Scientist: The target is a bacterial DUF6572 domain-containing protein, and the site spans several strands with neighbouring loops and helical residues. The design is an 86-residue minibinder.

Target sequence: MSIDQSETVDIISQAPDGTVVLTISDHLEWDAENEHLLLLQEKLNSYFRFLESGEIYESYPCAKGANFLLSLVCQFRPTEVALGFLERVRSIAESAGCGFSWGPLNGAYIDDHN

Starting binder: SVVEEVVNVKDIELEALSPEGGIFSVKFGGLVFRRELSPEFLEVVRKGIKGKKSVTVTFDKDKKQLRISDDDVNILINNVDYEPLN

Structure prediction before any mutation:
Amino acid sequence: MSIDQSETVDIISQAPDGTVVLTISDHLEWDAENEHLLLLQEKLNSYFRFLESGEIYESYPCAKGANFLLSLVCQFRPTEVALGFLERVRSIAESAGCGFSWGPLNGAYIDDHN
Amino acid sequence: SVVEEVVNVKDIELEALSPEGGIFSVKFGGLVFRRELSPEFLEVVRKGIKGKKSVTVTFDKDKKQLRISDDDVNILINNVDYEPLN
Repeated sequence: MSIDQSETVDIISQAPDGTVVLTISDHLEWDAENEHLLLLQEKLNSYFRFLESGEIYESYPCAKGANFLLSLVCQFRPTEVALGFLERVRSIAESAGCGFSWGPLNGAYIDDHN
Repeated sequence: SVVEEVVNVKDIELEALSPEGGIFSVKFGGLVFRRELSPEFLEVVRKGIKGKKSVTVTFDKDKKQLRISDDDVNILINNVDYEPLN
């Protein structure tokens, strides 16, 4: 297990409207013991620290004055428990002036059928 | 310790190796820059360079940070390794 994964922002990009997007890649299944949620919480906390500390402006100066979005891209469809957690994260992020969204890559979760 | 070049997008390689991801690489200045990226991160790069002939690539050797930029593109990739071309 690498602690560096929870402490590292991997990629930063900018949407056409100027919003600075921090993409979070999530490859884990949602388990009944909520171990996935705990790992995700740690990852989200590291992203919030990156934003709150101002470290983002050192790495990505054009972020000054921009809106932020944390974009979680999940491979597996969230459970009802996970959705409750994600909705709470969105509320907390928005109260701090940061957008939060989640969803699958290319419109479909890996375990969905058409 | 910053290197920068305008790079032809065909010299940026996005190799999907598995459902878990693949390899991002680009070559310039006598070096090859490489990082393993998830499918979601590869897609961010792919969409950013789509339709372009060239982009500016900037690499900070001290921070190991690579930037892909153009008029409407600004992508920063952390933890990028580099080595001399073979």

Colleague: All structures and binding effects here are predicted, not measured. Each step is compared with the reference, the best design so far.

Scientist: Does the binder replacement E20T weaken binding?

Colleague: No, it strengthens predicted binding and is kept. The loop glutamate has no steady contact, whereas threonine rests against target H27. Binder P19 and E40 also gain hydrogen bonds to target Q75, so the smaller, neutral residue may help this region settle.

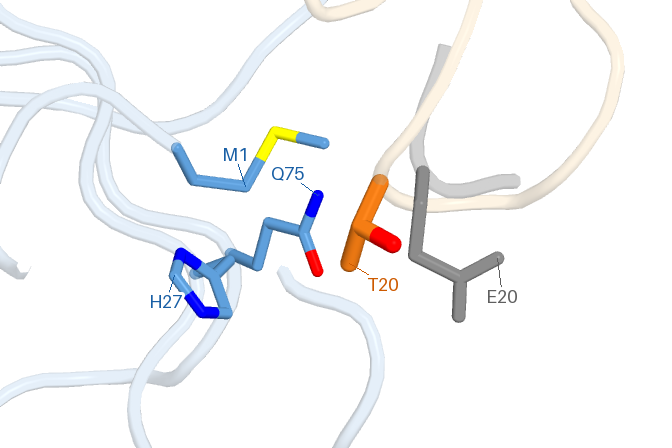
E20T near target M1, H27 and Q75, with the old side chain gray, the new orange and target residues blue. Dashes in these pictures mark polar contacts in a single prediction; some don't hold up in repeat predictions, and the text doesn't count them.

Scientist: Could L37Y cost the binder some grip?

Colleague: Yes, the modelled grip loosens. This strand leucine touches target I11, while tyrosine finds no lasting partner. Binder R35 and E40 lose bonds to target D10 and Q75, respectively, suggesting the ring disturbs its surroundings.

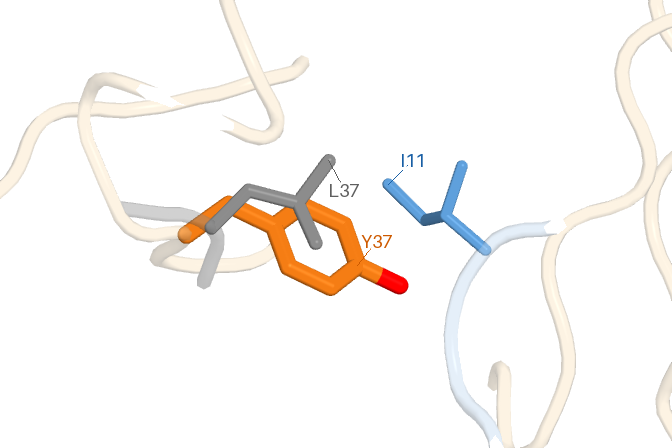
L37Y beside target I11.

Scientist: How does V44H compare with the reference in affinity?

Colleague: It is predicted to fall far short. This helix position trades packing against target T23 for a hydrogen bond to target S13. A larger, polar group probably fits poorly where valine sits.

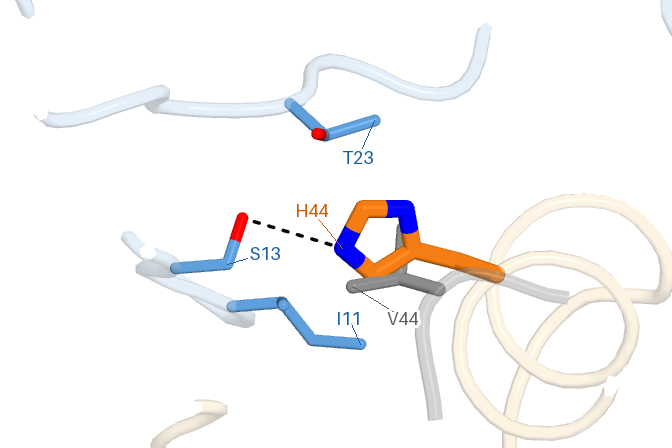
V44H with target I11, S13 and T23.

Scientist: Does N78D weaken binding?

Colleague: Yes, greatly, in the prediction. This strand residue keeps its backbone pairing with target D10 but loses its hydrogen bond to the target V9 backbone. Aspartate lacks asparagine's donor group, and its charge may also repel D10.

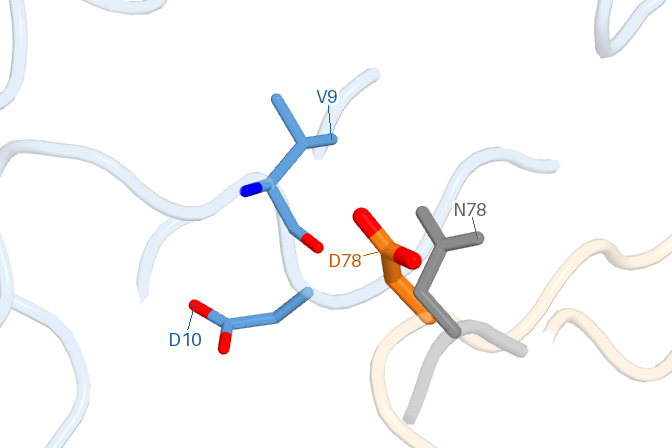
N78D beside target V9 and D10.

Scientist: Could R35E loosen the grip?

Colleague: No, the computed grip stays about the same. This strand position loses its salt bridge to target D10, so either that bridge is dispensable or new packing elsewhere, against target D10 and I11, compensates. Arginine stays.

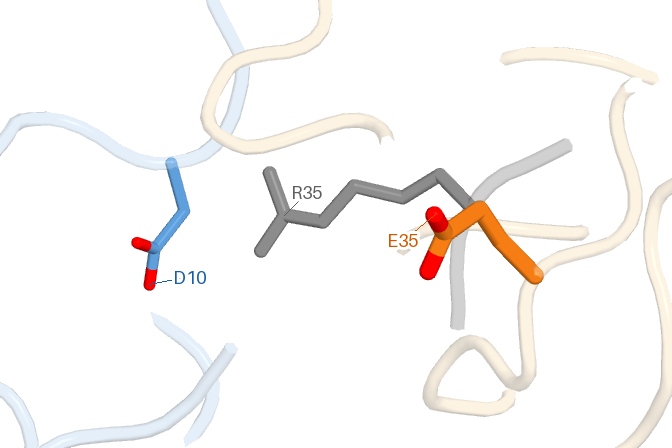
R35E near target D10.

Scientist: How does N79Q compare with the reference?

Colleague: It matches closely in predicted affinity and is not kept. The loop asparagine only grazes target T8, and glutamine merely brushes T8 and D10.

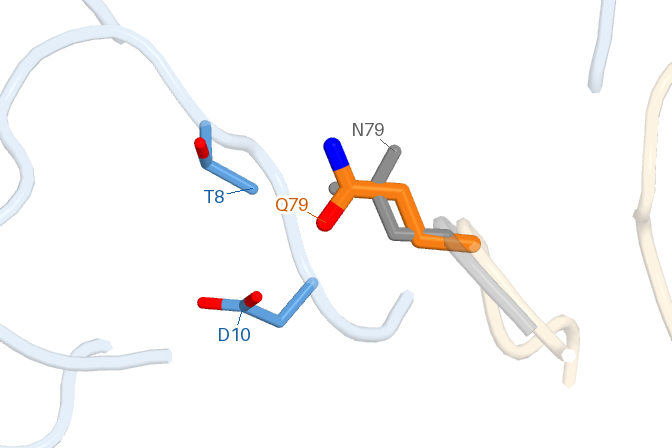
N79Q with target T8 and D10.

Scientist: Does E40Y weaken binding?

Colleague: Yes, predicted binding drops sharply. The helix glutamate hydrogen-bonds to target S25 and Q75 and lies against V73 and L105. The tyrosine variant cannot be placed reliably, so disruption of that network is only an inference.

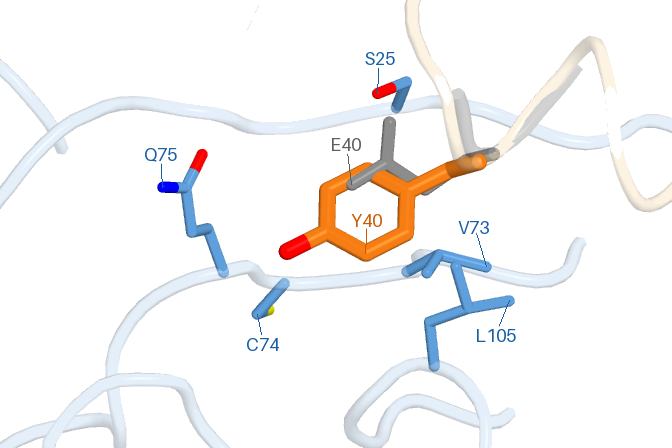
E40Y among target S25, V73, Q75 and L105.

Scientist: Could N78G cost some grip?

Colleague: Yes, the expected grip is far looser. Glycine has no side chain to bond with the target V9 backbone and may make the strand floppier, though the variant's placement is too uncertain to tell.

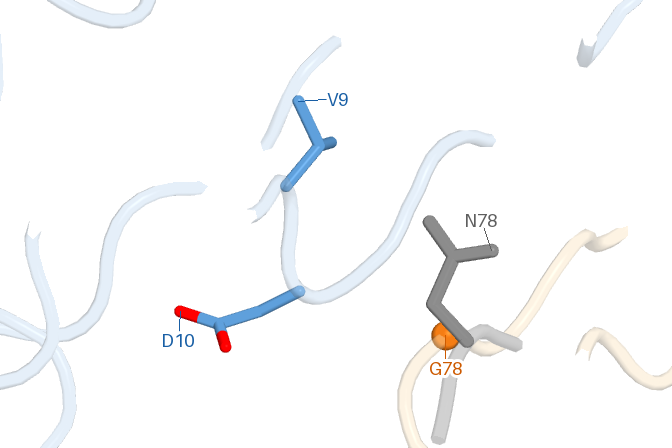
N78G near target V9 and D10.

Scientist: How does L76F fare against the reference?

Colleague: Its predicted affinity falls short. The strand leucine nestles against target I12, S59 and Y60. Phenylalanine keeps the backbone pairing with I12 but leans on target Y60 and C62, while binder N74 loses its Y60 contacts. The ring seems a poorer shape here.

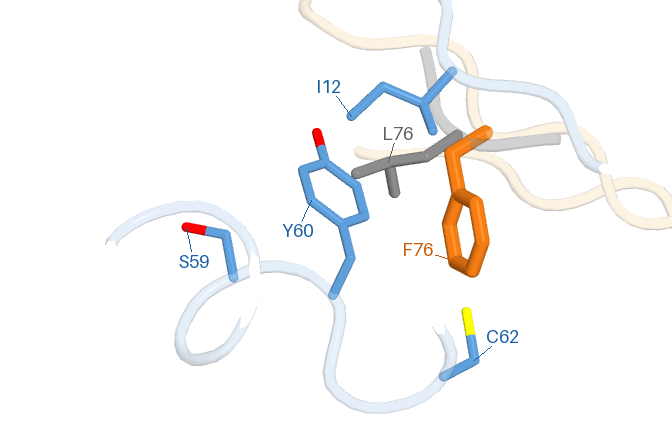
L76F among target I12, S59, Y60 and C62.

Scientist: Does R67Q weaken binding?

Colleague: No, modelled binding looks unaffected. Neither residue holds a steady target contact from this strand position in this comparison, and arginine stays.

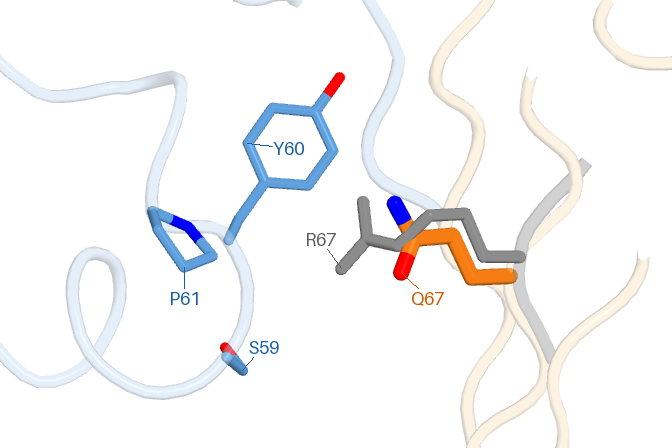
R67Q near target S59, Y60 and P61.

Scientist: Could L76E loosen the grip?

Colleague: Yes, the predicted loss is large. Glutamate keeps leucine's contacts with target I12, S59 and Y60, so contacts alone don't explain it. Burying a charge against isoleucine and tyrosine is probably costly.

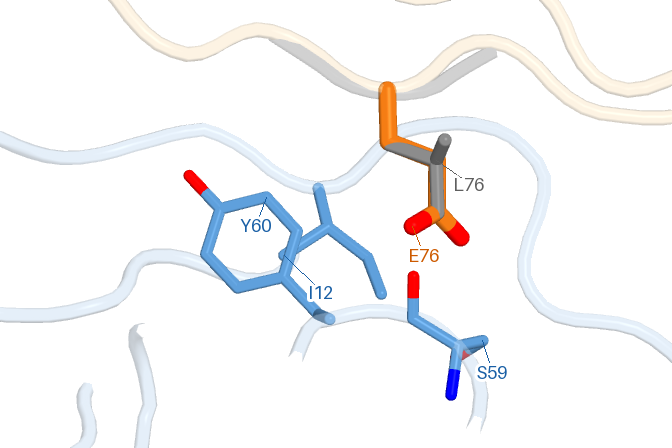
L76E with target I12, S59 and Y60.

Scientist: Where does E40W stand against the reference?

Colleague: Far below it in computed affinity. Tryptophan reaches target D26 and H27 but loses the hydrogen bonds to S25 and Q75. The binder shifts, and its L76 leaves target S59 and Y60. Taken with E40Y, this suggests bulky aromatics cannot substitute for glutamate here.

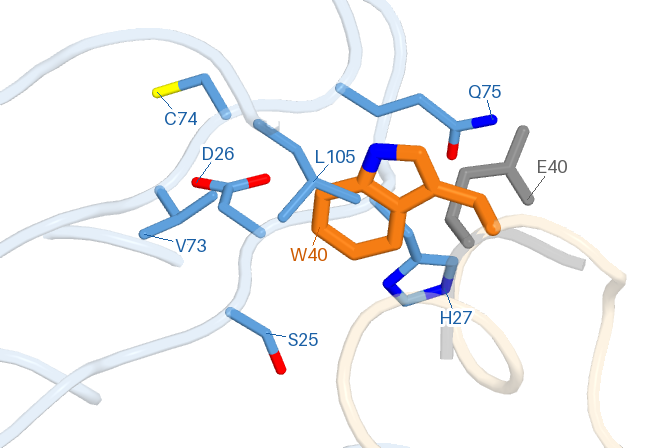
E40W near target S25, D26, H27 and Q75, with the old binder laid onto the new pose.

Scientist: Does F41H weaken binding?

Colleague: No, predicted binding is much stronger, and it joins E20T in the reference. On the helix, histidine still packs against target D10, I11 and T23, and adds a hydrogen bond to the T23 backbone. It plausibly satisfies a polar group that phenylalanine can only cover. Binder V44 and I75 also gain contact with target I11.

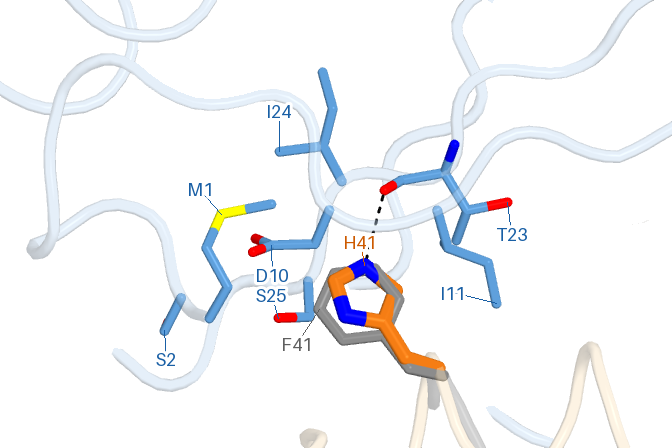
F41H among target M1, D10, I11, T23 and S25.

Scientist: Could S38R cost some grip?

Colleague: Yes, the modelled grip loosens greatly. Arginine keeps this loop's hydrogen bond to target S25 and reaches S2 and H27. However, binder T20 leaves H27, and binder P19 and E40 lose their bonds to target Q75. The long side chain may crowd them out.

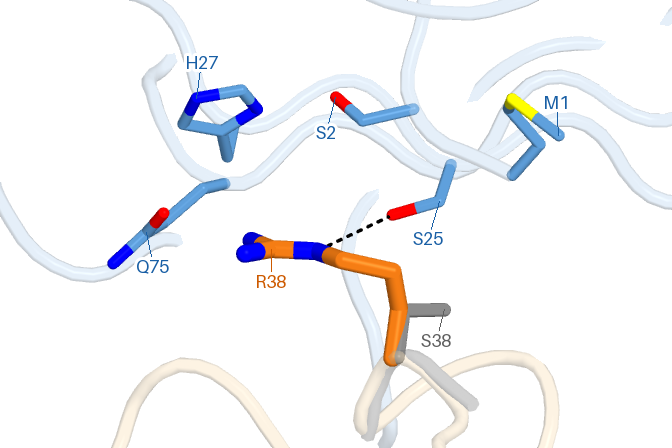
S38R with target S2, S25, H27 and Q75.

Scientist: How does P19R compare with the reference?

Colleague: It is predicted to outperform it and is carried forward. Arginine retains this loop's backbone hydrogen bond to target Q75 and adds side-chain bonds to Q75 and the target H27 backbone. It also lies along target Q75, F76 and I110, which seem to suit a long chain with a polar tip.

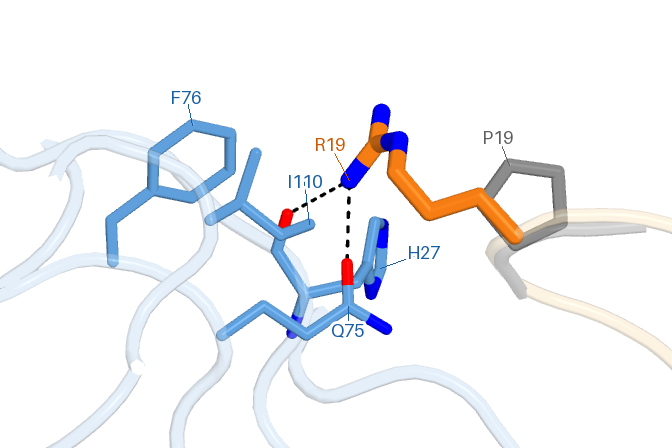
P19R among target H27, Q75, F76 and I110.

Scientist: Does I75W weaken binding?

Colleague: Yes, severely, by prediction. This strand residue moves from target I11 to S13, binder V44 also loses I11, and binder N74 loses its backbone pairing with target Q14. Tryptophan's bulk may pry the strands apart.

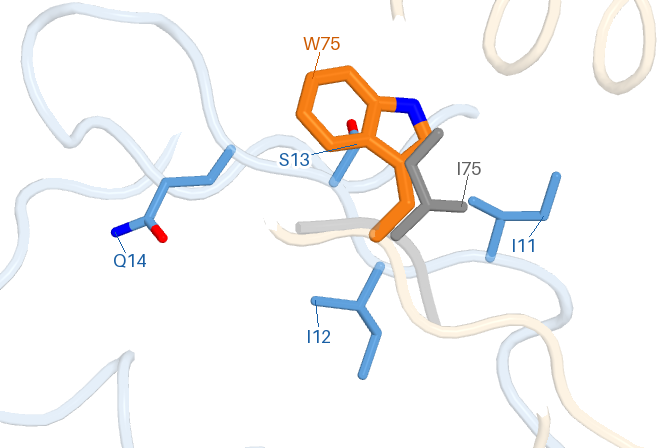
I75W beside target I11, I12, S13 and Q14.

Scientist: Could Q65W loosen the grip?

Colleague: No, the expected grip stays much as before. The strand glutamine skims target S59, while tryptophan rests on E58 and S59, apparently without net benefit. Glutamine stays.

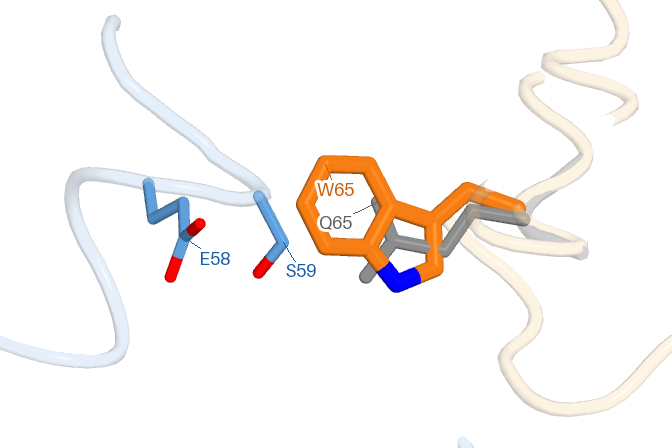
Q65W near target E58 and S59.

Scientist: How does R19W fare against the reference?

Colleague: It falls short in predicted affinity. Tryptophan still covers target Q75, F76 and I110 but lacks arginine's side-chain hydrogen bonds, suggesting that those matter beyond packing alone.

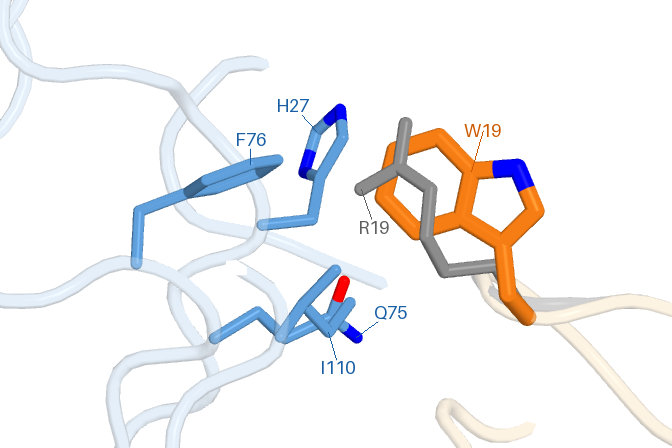
R19W with target H27, Q75, F76 and I110.

Scientist: Does R35Y weaken binding?

Colleague: Yes, it is predicted to. The salt bridge to target D10 goes, but R35E loses that harmlessly. A likelier cause is that binder H41 loses its hydrogen bond and packing with target T23.

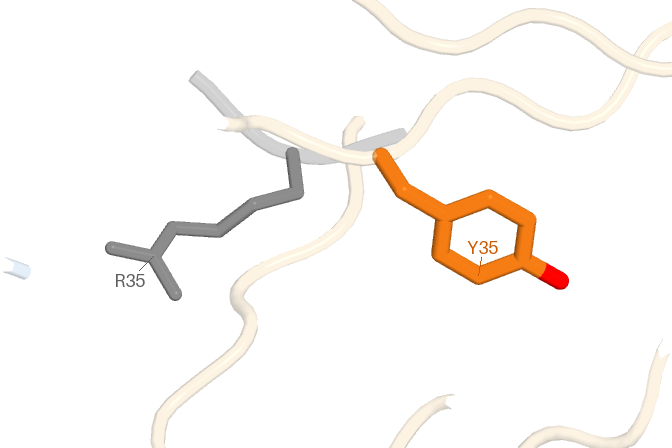
R35Y, with the old binder laid onto the new pose.

Scientist: Which design comes out best overall?

Colleague: The one carrying E20T, F41H and P19R, predicted to bind far better than the start.

Final binder: SVVEEVVNVKDIELEALSRTGGIFSVKFGGLVFRRELSPEHLEVVRKGIKGKKSVTVTFDKDKKQLRISDDDVNILINNVDYEPLN

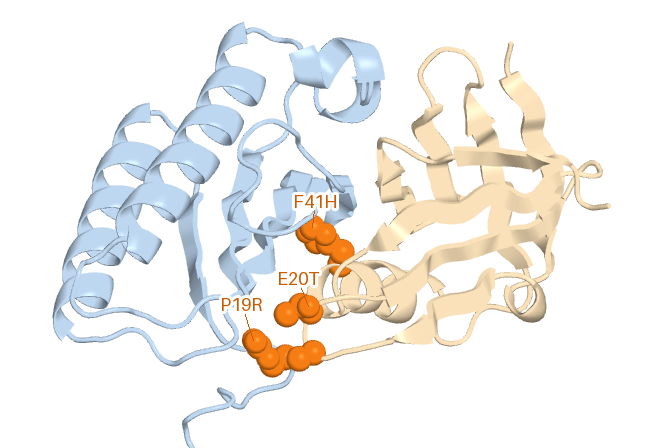
The final complex, with the target pale blue, the binder pale orange and the replaced side chains as orange spheres.

Scientist: What does this target want from a binder?

Colleague: The predictions favor a binder strand, N74 to N78, whose backbone pairs with target D10, I12 and Q14. It works best with aliphatic I75 against target I11, aliphatic L76 against target I12 and Y60, and an N78 amide bonding to the target V9 backbone.

On the binder helix, they favor E40 hydrogen-bonding to target S25 and Q75, a polar H41 ring reaching the target T23 backbone, and a compact, nonpolar V44. In the binder loops, they favor a small S38, with T20 and a hydrogen-bond-donating R19 engaging the target's H27 and Q75 region.

They disfavor large aromatics at binder positions 19, 35, 37, 40, 75 and 76, acidic residues at 76 or 78, glycine at 78, histidine at 44 and arginine at 38. Positions 65, 67 and 79 tolerate the replacements tried. Extra contact tends to help predicted binding when the surrounding hydrogen bonds survive.